User: How does this starting antibody Fv sit on its target, the putative type IV secretion lipoprotein VirB7 from Xanthomonadaceae?

Target: MKKILMAATAAVLLSACAAGPGNADVEDALGRYVEEAGGADPVFEDLEVGKCEEASPGYACSVTGKLTVAMGRRTQTDDLVGTFVFDEVDGHWRVVGQR

Starting design: VH: EVQLQQSGPELVKPGASVKMSCKASGYTGEWNYDHWVKQKPGQGLEWIGFIFTVLGITKYNEKFKGKATLTSDKSSSTAYMELSSLTSKDSAVYYCARSTAKDDDSWYWGQGTTLTVSS VL: DVLMTQTPLSLPVSLGDQASISCRSSQSIDDDDPGNSLEWYLQKPGQSPKLLIYKDSIRASGVPDRFSGSGSGTDFTLKISRVEAEDLGVYYCFQSGDDPTTFGGGTKLEIK

Structure prediction before any mutation:
């Protein structure tokens, strides 16, 4: 059991060393960006992060999915399609640009 | 209170393009949907589409796809609409209107831009 | 698309009369859905539309209490208890819950 867990952990760690933000990092960064702009309760569906390329600073990544946010007493669902620049600031991924 | 100032009247020839602007002022956050609405003389209101300023998301009424292009400039708080391949059917007053996260579904309307397409 | 049908298209009145304007939607505007809003606007000649009523019955700030909205589901009504000269113009209903946003065709309130 310990040997199997160590092998699985090593494989996961090698994947976690990939450059740029993962899907969870992108979702968190976009959610924060929406909340800082005044949106409430962002929900992302079918979020897919395409290949990331190095930017100055951070990484430019294509993103697709659906975004639902609260607008007063209603919700708005829109298709999200775009390229965003993400940079790691103080241990958290943040949106720092949009192309 | 949000105030929207639209660009002045346009007189253009058929086949041309026109780009009109809508500048927001007053206290606003970043959460804005900037809508555009067409009204022909003596007729009702027709929604063209919006641009969501935070993420640059646009959505168009199917009738206006290929006719209208919506953009925005966050640094100047200005939304733009470009109308292409103009014909006399495009002659109308065009309004911009802003909805924000702070107001329960209220829209703040600009004064309108009159477009006349004449040969 | 949600079709918004207003009746009547023209409503001639005498000043002081009560006026009633109907709006019917092709799909239910569900009161349980917080994203749905049925609104009423007045557009006077040469002016942009101005909000009167939102959420089918809530008066916007500064709107006189002679204006009232009611209805649910697919049927909505705007009433003006005593028409004044400044109430003349074109009234629109408006739904903002579904894409695309749609307006009714308008009802012109005019003097007999």

Model: The structures and binding effects here come from a prediction model, so they are presumably sensible estimates, but none is measured. Numbering is sequential along each chain.

Heavy-chain W31, V54 and L55 cover a largely hydrophobic patch around the target helix bearing Y33, V34 and A37. Heavy-chain Y33 and K59 meet target D78 through a hydrogen bond and a salt bridge, respectively. The light-chain loop CDR-L1 lies against target R73 and R74.

User: What does heavy-chain E to D at position 30 do?

Model: It ranks about the same as the start. This CDR-H1 residue rests against target A37 at either length, and the start remains the incumbent, the design to beat.

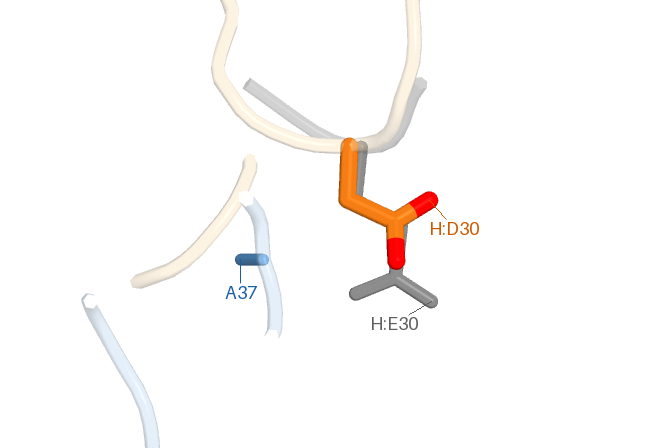
Heavy-chain E to D at position 30 beside target A37, with the old side chain gray, the new orange and the target blue. These views use one predicted model apiece and draw its polar contacts as dashes; the description keeps to bonds found in a majority of the models.

User: And light-chain G to D at position 35?

Model: The prediction is essentially unchanged. Glycine's backbone hydrogen bond with target R73 gives way to an aspartate hydrogen bond with target T75, possibly an even trade.

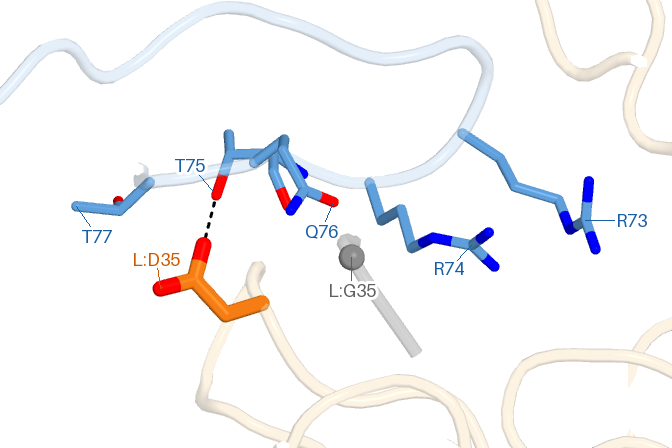
Light-chain G to D at position 35, with target R73 through T77.

User: What about light-chain S to L at position 96?

Model: It comes out level. Both residues only graze target R74 from CDR-L3, so the added bulk finds little to grip.

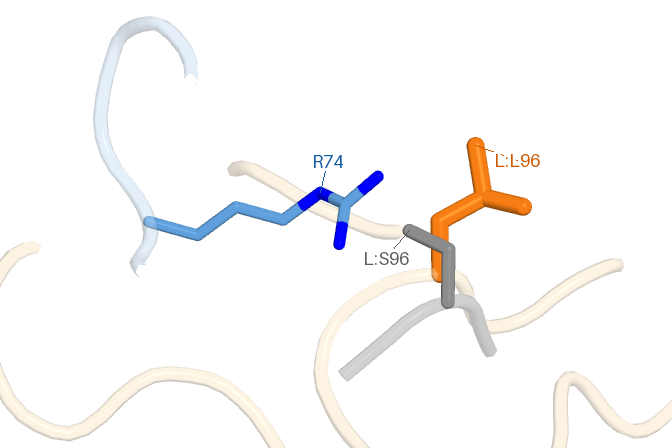
Light-chain S to L at position 96, with target R74.

User: Light-chain P to V at position 34?

Model: The ranking hardly moves. Proline leans on target R73 and shares a backbone hydrogen bond with R74; valine loses that bond but lies against both arginines.

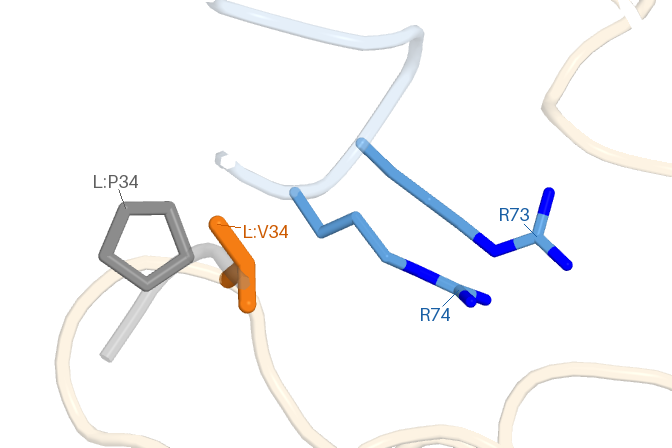
Light-chain P to V at position 34, with target R73 and R74.

User: How does light-chain G to N at position 35 fare?

Model: It ranks alongside the incumbent. The backbone bond to target R73 disappears, and asparagine merely brushes target T75, Q76 and T77. A new salt bridge from light-chain E39 to target R74 may compensate.

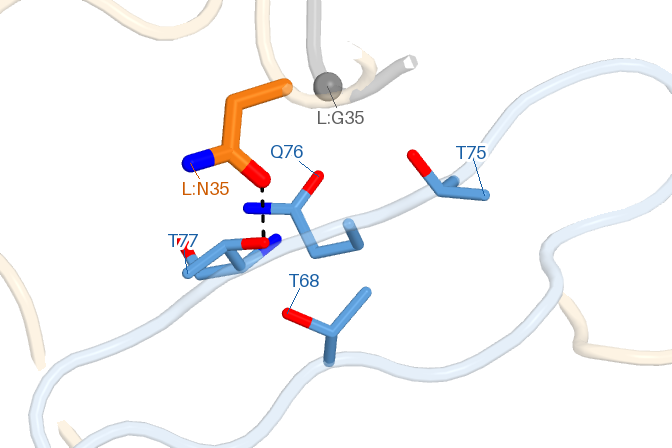
Light-chain G to N at position 35 near target T75 through T77, with the old binder overlaid on the new pose.

User: And light-chain S to P at position 96?

Model: Predicted binding stays about the same. Serine's faint touch on target R74 is lost, suggesting it contributes little. The start is still the incumbent.

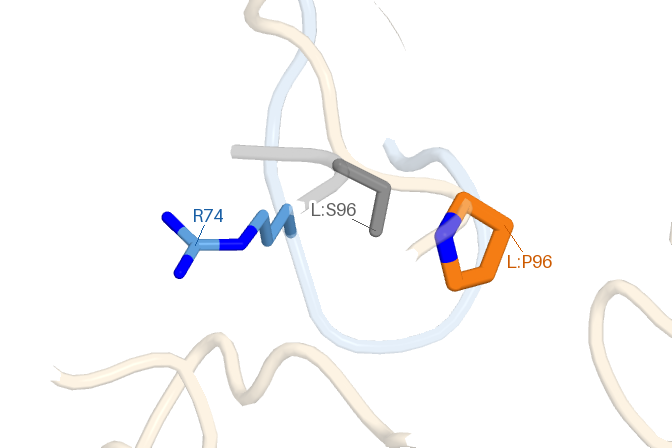
Light-chain S to P at position 96, with target R74.

User: What about heavy-chain W to F at position 31 together with G to D at position 56?

Model: This mutant ranks far better and becomes the incumbent. Like tryptophan, phenylalanine in CDR-H1 nestles against target V34, G38, G39 and V69, but it also reaches M71 and forms a backbone-to-backbone hydrogen bond with A37. In CDR-H2, position 56 only skims target Q98 before and after, while heavy-chain V54 gains contact with target V34, and heavy-chain L55 with target L80. The smaller ring may let both loops settle more snugly, though neither mutation is tested alone, so the credit belongs to the pair.

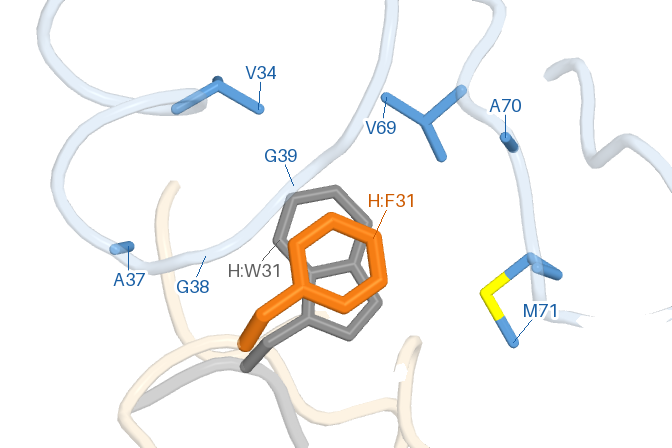
Heavy-chain W to F at position 31, with target V34, A37, G38, G39, V69 and M71.

User: And heavy-chain L to G at position 55 with D to N at position 56?

Model: The pair is predicted to weaken binding greatly and is dropped. Leucine sits among target Y33, V34, L80 and F84, with a backbone hydrogen bond to Q98, which the aspartate only grazes. The mutant cannot be placed reliably, so its contacts are unknown. Losing a hydrophobic anchor and loosening the loop is a plausible cause, but the two mutations are not separated.

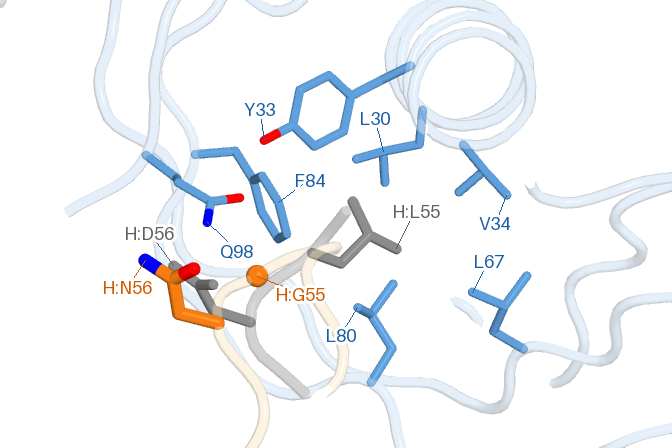
Heavy-chain L to G at position 55 and D to N at position 56, with target Y33, V34, L80, F84 and Q98.

User: Heavy-chain E to K at position 30?

Model: It comes out neither ahead nor behind. Lysine meets target A37 as glutamate does, so charge seems unimportant here.

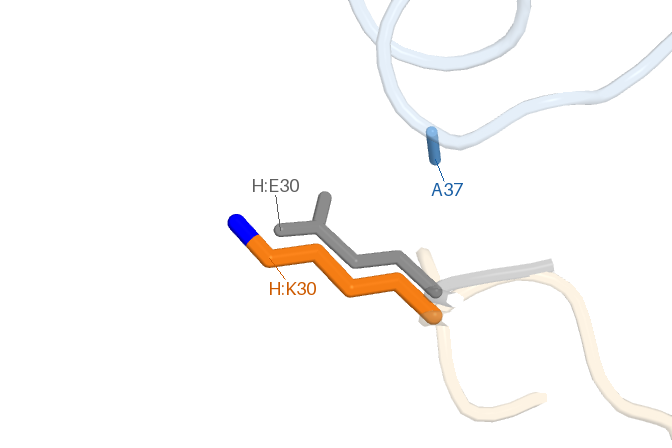
Heavy-chain E to K at position 30, with target A37.

User: What does heavy-chain V to Y at position 54 do?

Model: It is predicted to strengthen binding and is carried forward. Valine in CDR-H2 touches target Y33, V34 and A37. Tyrosine gives up V34, keeps the other two and hydrogen-bonds to the backbone of target Y33. Neighboring contacts shift too: heavy-chain F31 now rests against target A37, while heavy-chain L55 leaves target V34. A ring that covers the helix while also making a polar link probably outweighs the losses.

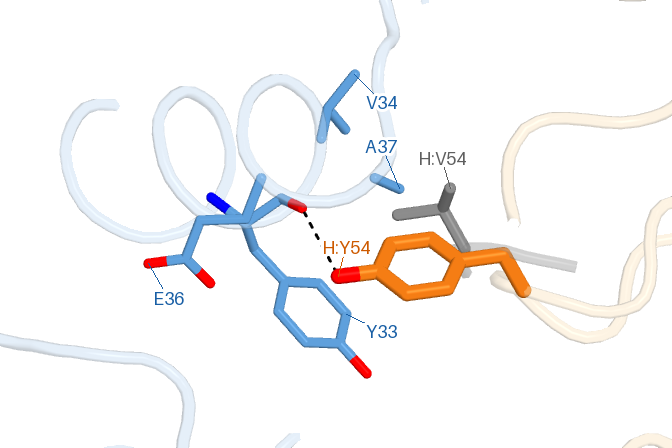
Heavy-chain V to Y at position 54, with target Y33, V34, E36 and A37.

User: How about heavy-chain G to F at position 29?

Model: That falls far behind in the prediction. Neither residue makes a lasting target contact, and heavy-chain K102 even gains one with target G38, so the contacts do not explain it. CDR-H1 may need glycine's small size or backbone freedom.

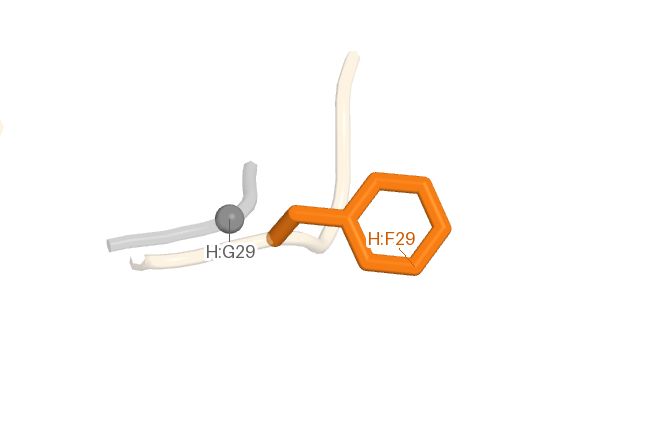
Heavy-chain G to F at position 29, with no target residue near enough to draw.

User: And heavy-chain F to S at position 50 with D to V at position 56?

Model: This mutant ranks far worse. Phenylalanine's light contact with target Q76 and D78 vanishes, while position 56 still just skims target Q98. Heavy-chain F31 also loses its backbone bond with target A37. The ring at position 50 may brace the binding loops, but either mutation could be responsible.

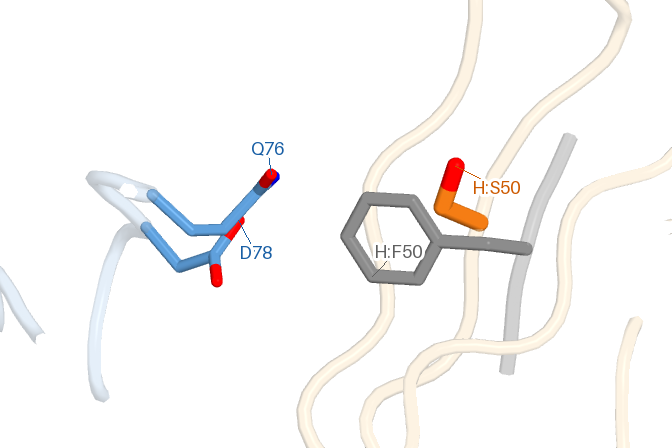
Heavy-chain F to S at position 50, with target Q76 and D78.

User: Light-chain E to Y at position 39?

Model: It ranks about even and is not kept. The incumbent's glutamate in CDR-L1 forms a salt bridge with target R74, which tyrosine scarcely reaches. That bridge appears dispensable in this design.

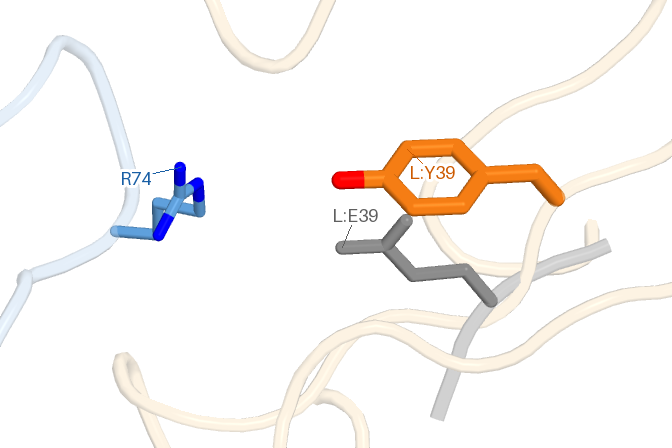
Light-chain E to Y at position 39, with target R74.

User: What about light-chain P to G at position 34?

Model: Little changes in predicted binding. In the incumbent, proline lies against target T75 and makes a backbone hydrogen bond to it. Glycine has no stable contact, which suggests this position carries little load.

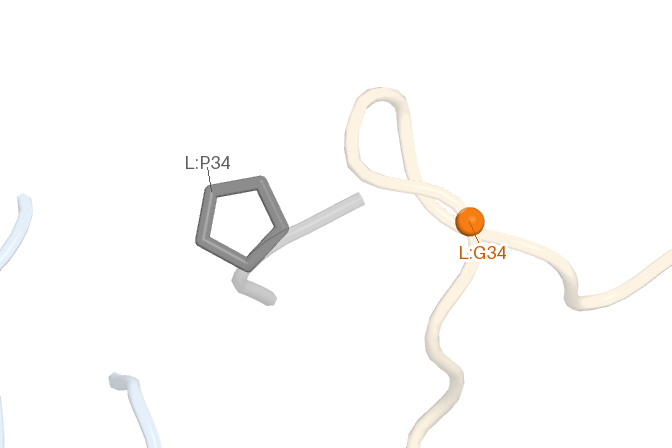
Light-chain P to G at position 34, with the old binder overlaid on the new pose and no target residue near enough to draw.

User: And heavy-chain E to F at position 30?

Model: It ranks worse, so glutamate stays. Contact with target A37 dwindles to a graze. Since aspartate and lysine are tolerated, the position may prefer a polar side chain of either charge to a bulky hydrophobic ring.

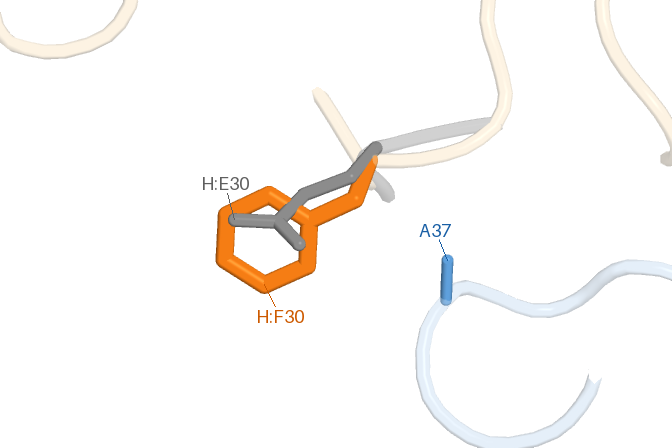
Heavy-chain E to F at position 30, with target A37.

User: How does heavy-chain S to E at position 99 fare?

Model: It comes out ahead in the prediction and becomes the incumbent. Serine in CDR-H3 hardly reaches target M71. The longer glutamate lies along M71 and forms a salt bridge with target R74, while light-chain E39 gains one with target R73. Glutamate seems to suit this spot by offering a carbon stem to the methionine and a negative tip to the arginine.

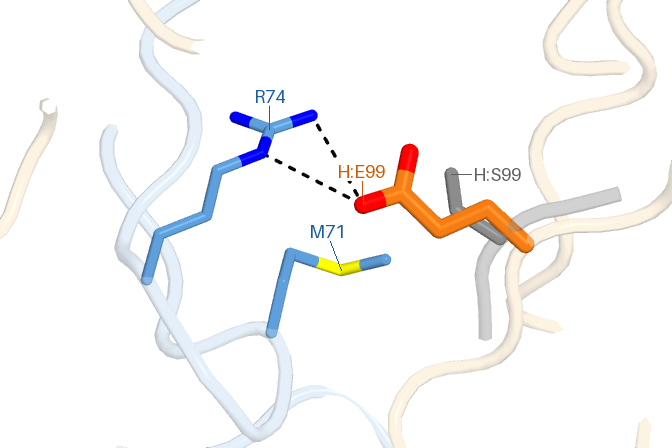
Heavy-chain S to E at position 99, with target M71 and R74.

User: What does heavy-chain G to F at position 29 do on this incumbent?

Model: Again it is predicted to weaken binding sharply. Neither residue holds a target contact, although light-chain G35 loses a backbone hydrogen bond to target T75. That hardly explains so large a drop, and a distorted CDR-H1 remains only a guess.

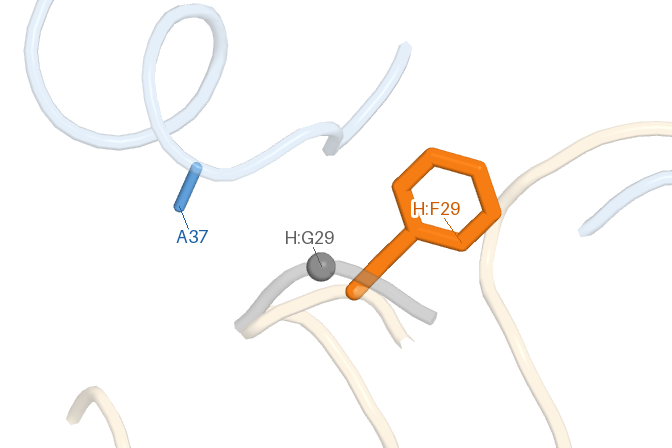
Heavy-chain G to F at position 29, with target A37.

User: Which design is best overall?

Model: It carries four heavy-chain mutations: W to F at position 31, V to Y at position 54, G to D at position 56 and S to E at position 99. It ranks far better than the start, and its interface is predicted with confidence.

Final design: VH: EVQLQQSGPELVKPGASVKMSCKASGYTGEFNYDHWVKQKPGQGLEWIGFIFTYLDITKYNEKFKGKATLTSDKSSSTAYMELSSLTSKDSAVYYCARETAKDDDSWYWGQGTTLTVSS VL: DVLMTQTPLSLPVSLGDQASISCRSSQSIDDDDPGNSLEWYLQKPGQSPKLLIYKDSIRASGVPDRFSGSGSGTDFTLKISRVEAEDLGVYYCFQSGDDPTTFGGGTKLEIK

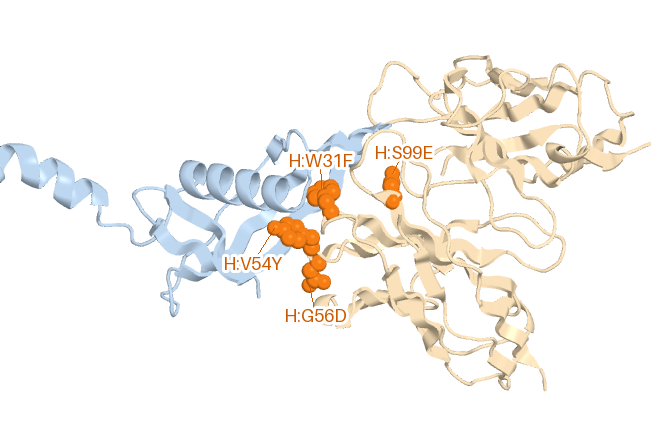
The whole final complex, with the target pale blue, the binder pale orange and side chains that differ from the start as orange spheres.

User: What does this target want from a binder?

Model: The predictions favor close hydrophobic cover of the target's helix and adjoining strands. Heavy-chain F31 supplies a compact aromatic ring, Y54 a ring that can also hydrogen-bond, and L55 an aliphatic anchor, though the evidence for positions 31 and 55 comes from paired mutations.

Around that core they favor complementary polar groups: heavy-chain E99 against target M71 and R74, and heavy-chain Y33 and K59, both untested by mutation, against target D78. The light chain lines target R73 and T75, but the mutations tried at its positions 34, 35, 39 and 96 make little difference.

In the heavy chain, the predictions disfavor phenylalanine at position 30 and the paired mutations that strip L55 or F50 of their bulk. They also strongly favor glycine over phenylalanine at position 29, even though it makes no lasting contact with the target.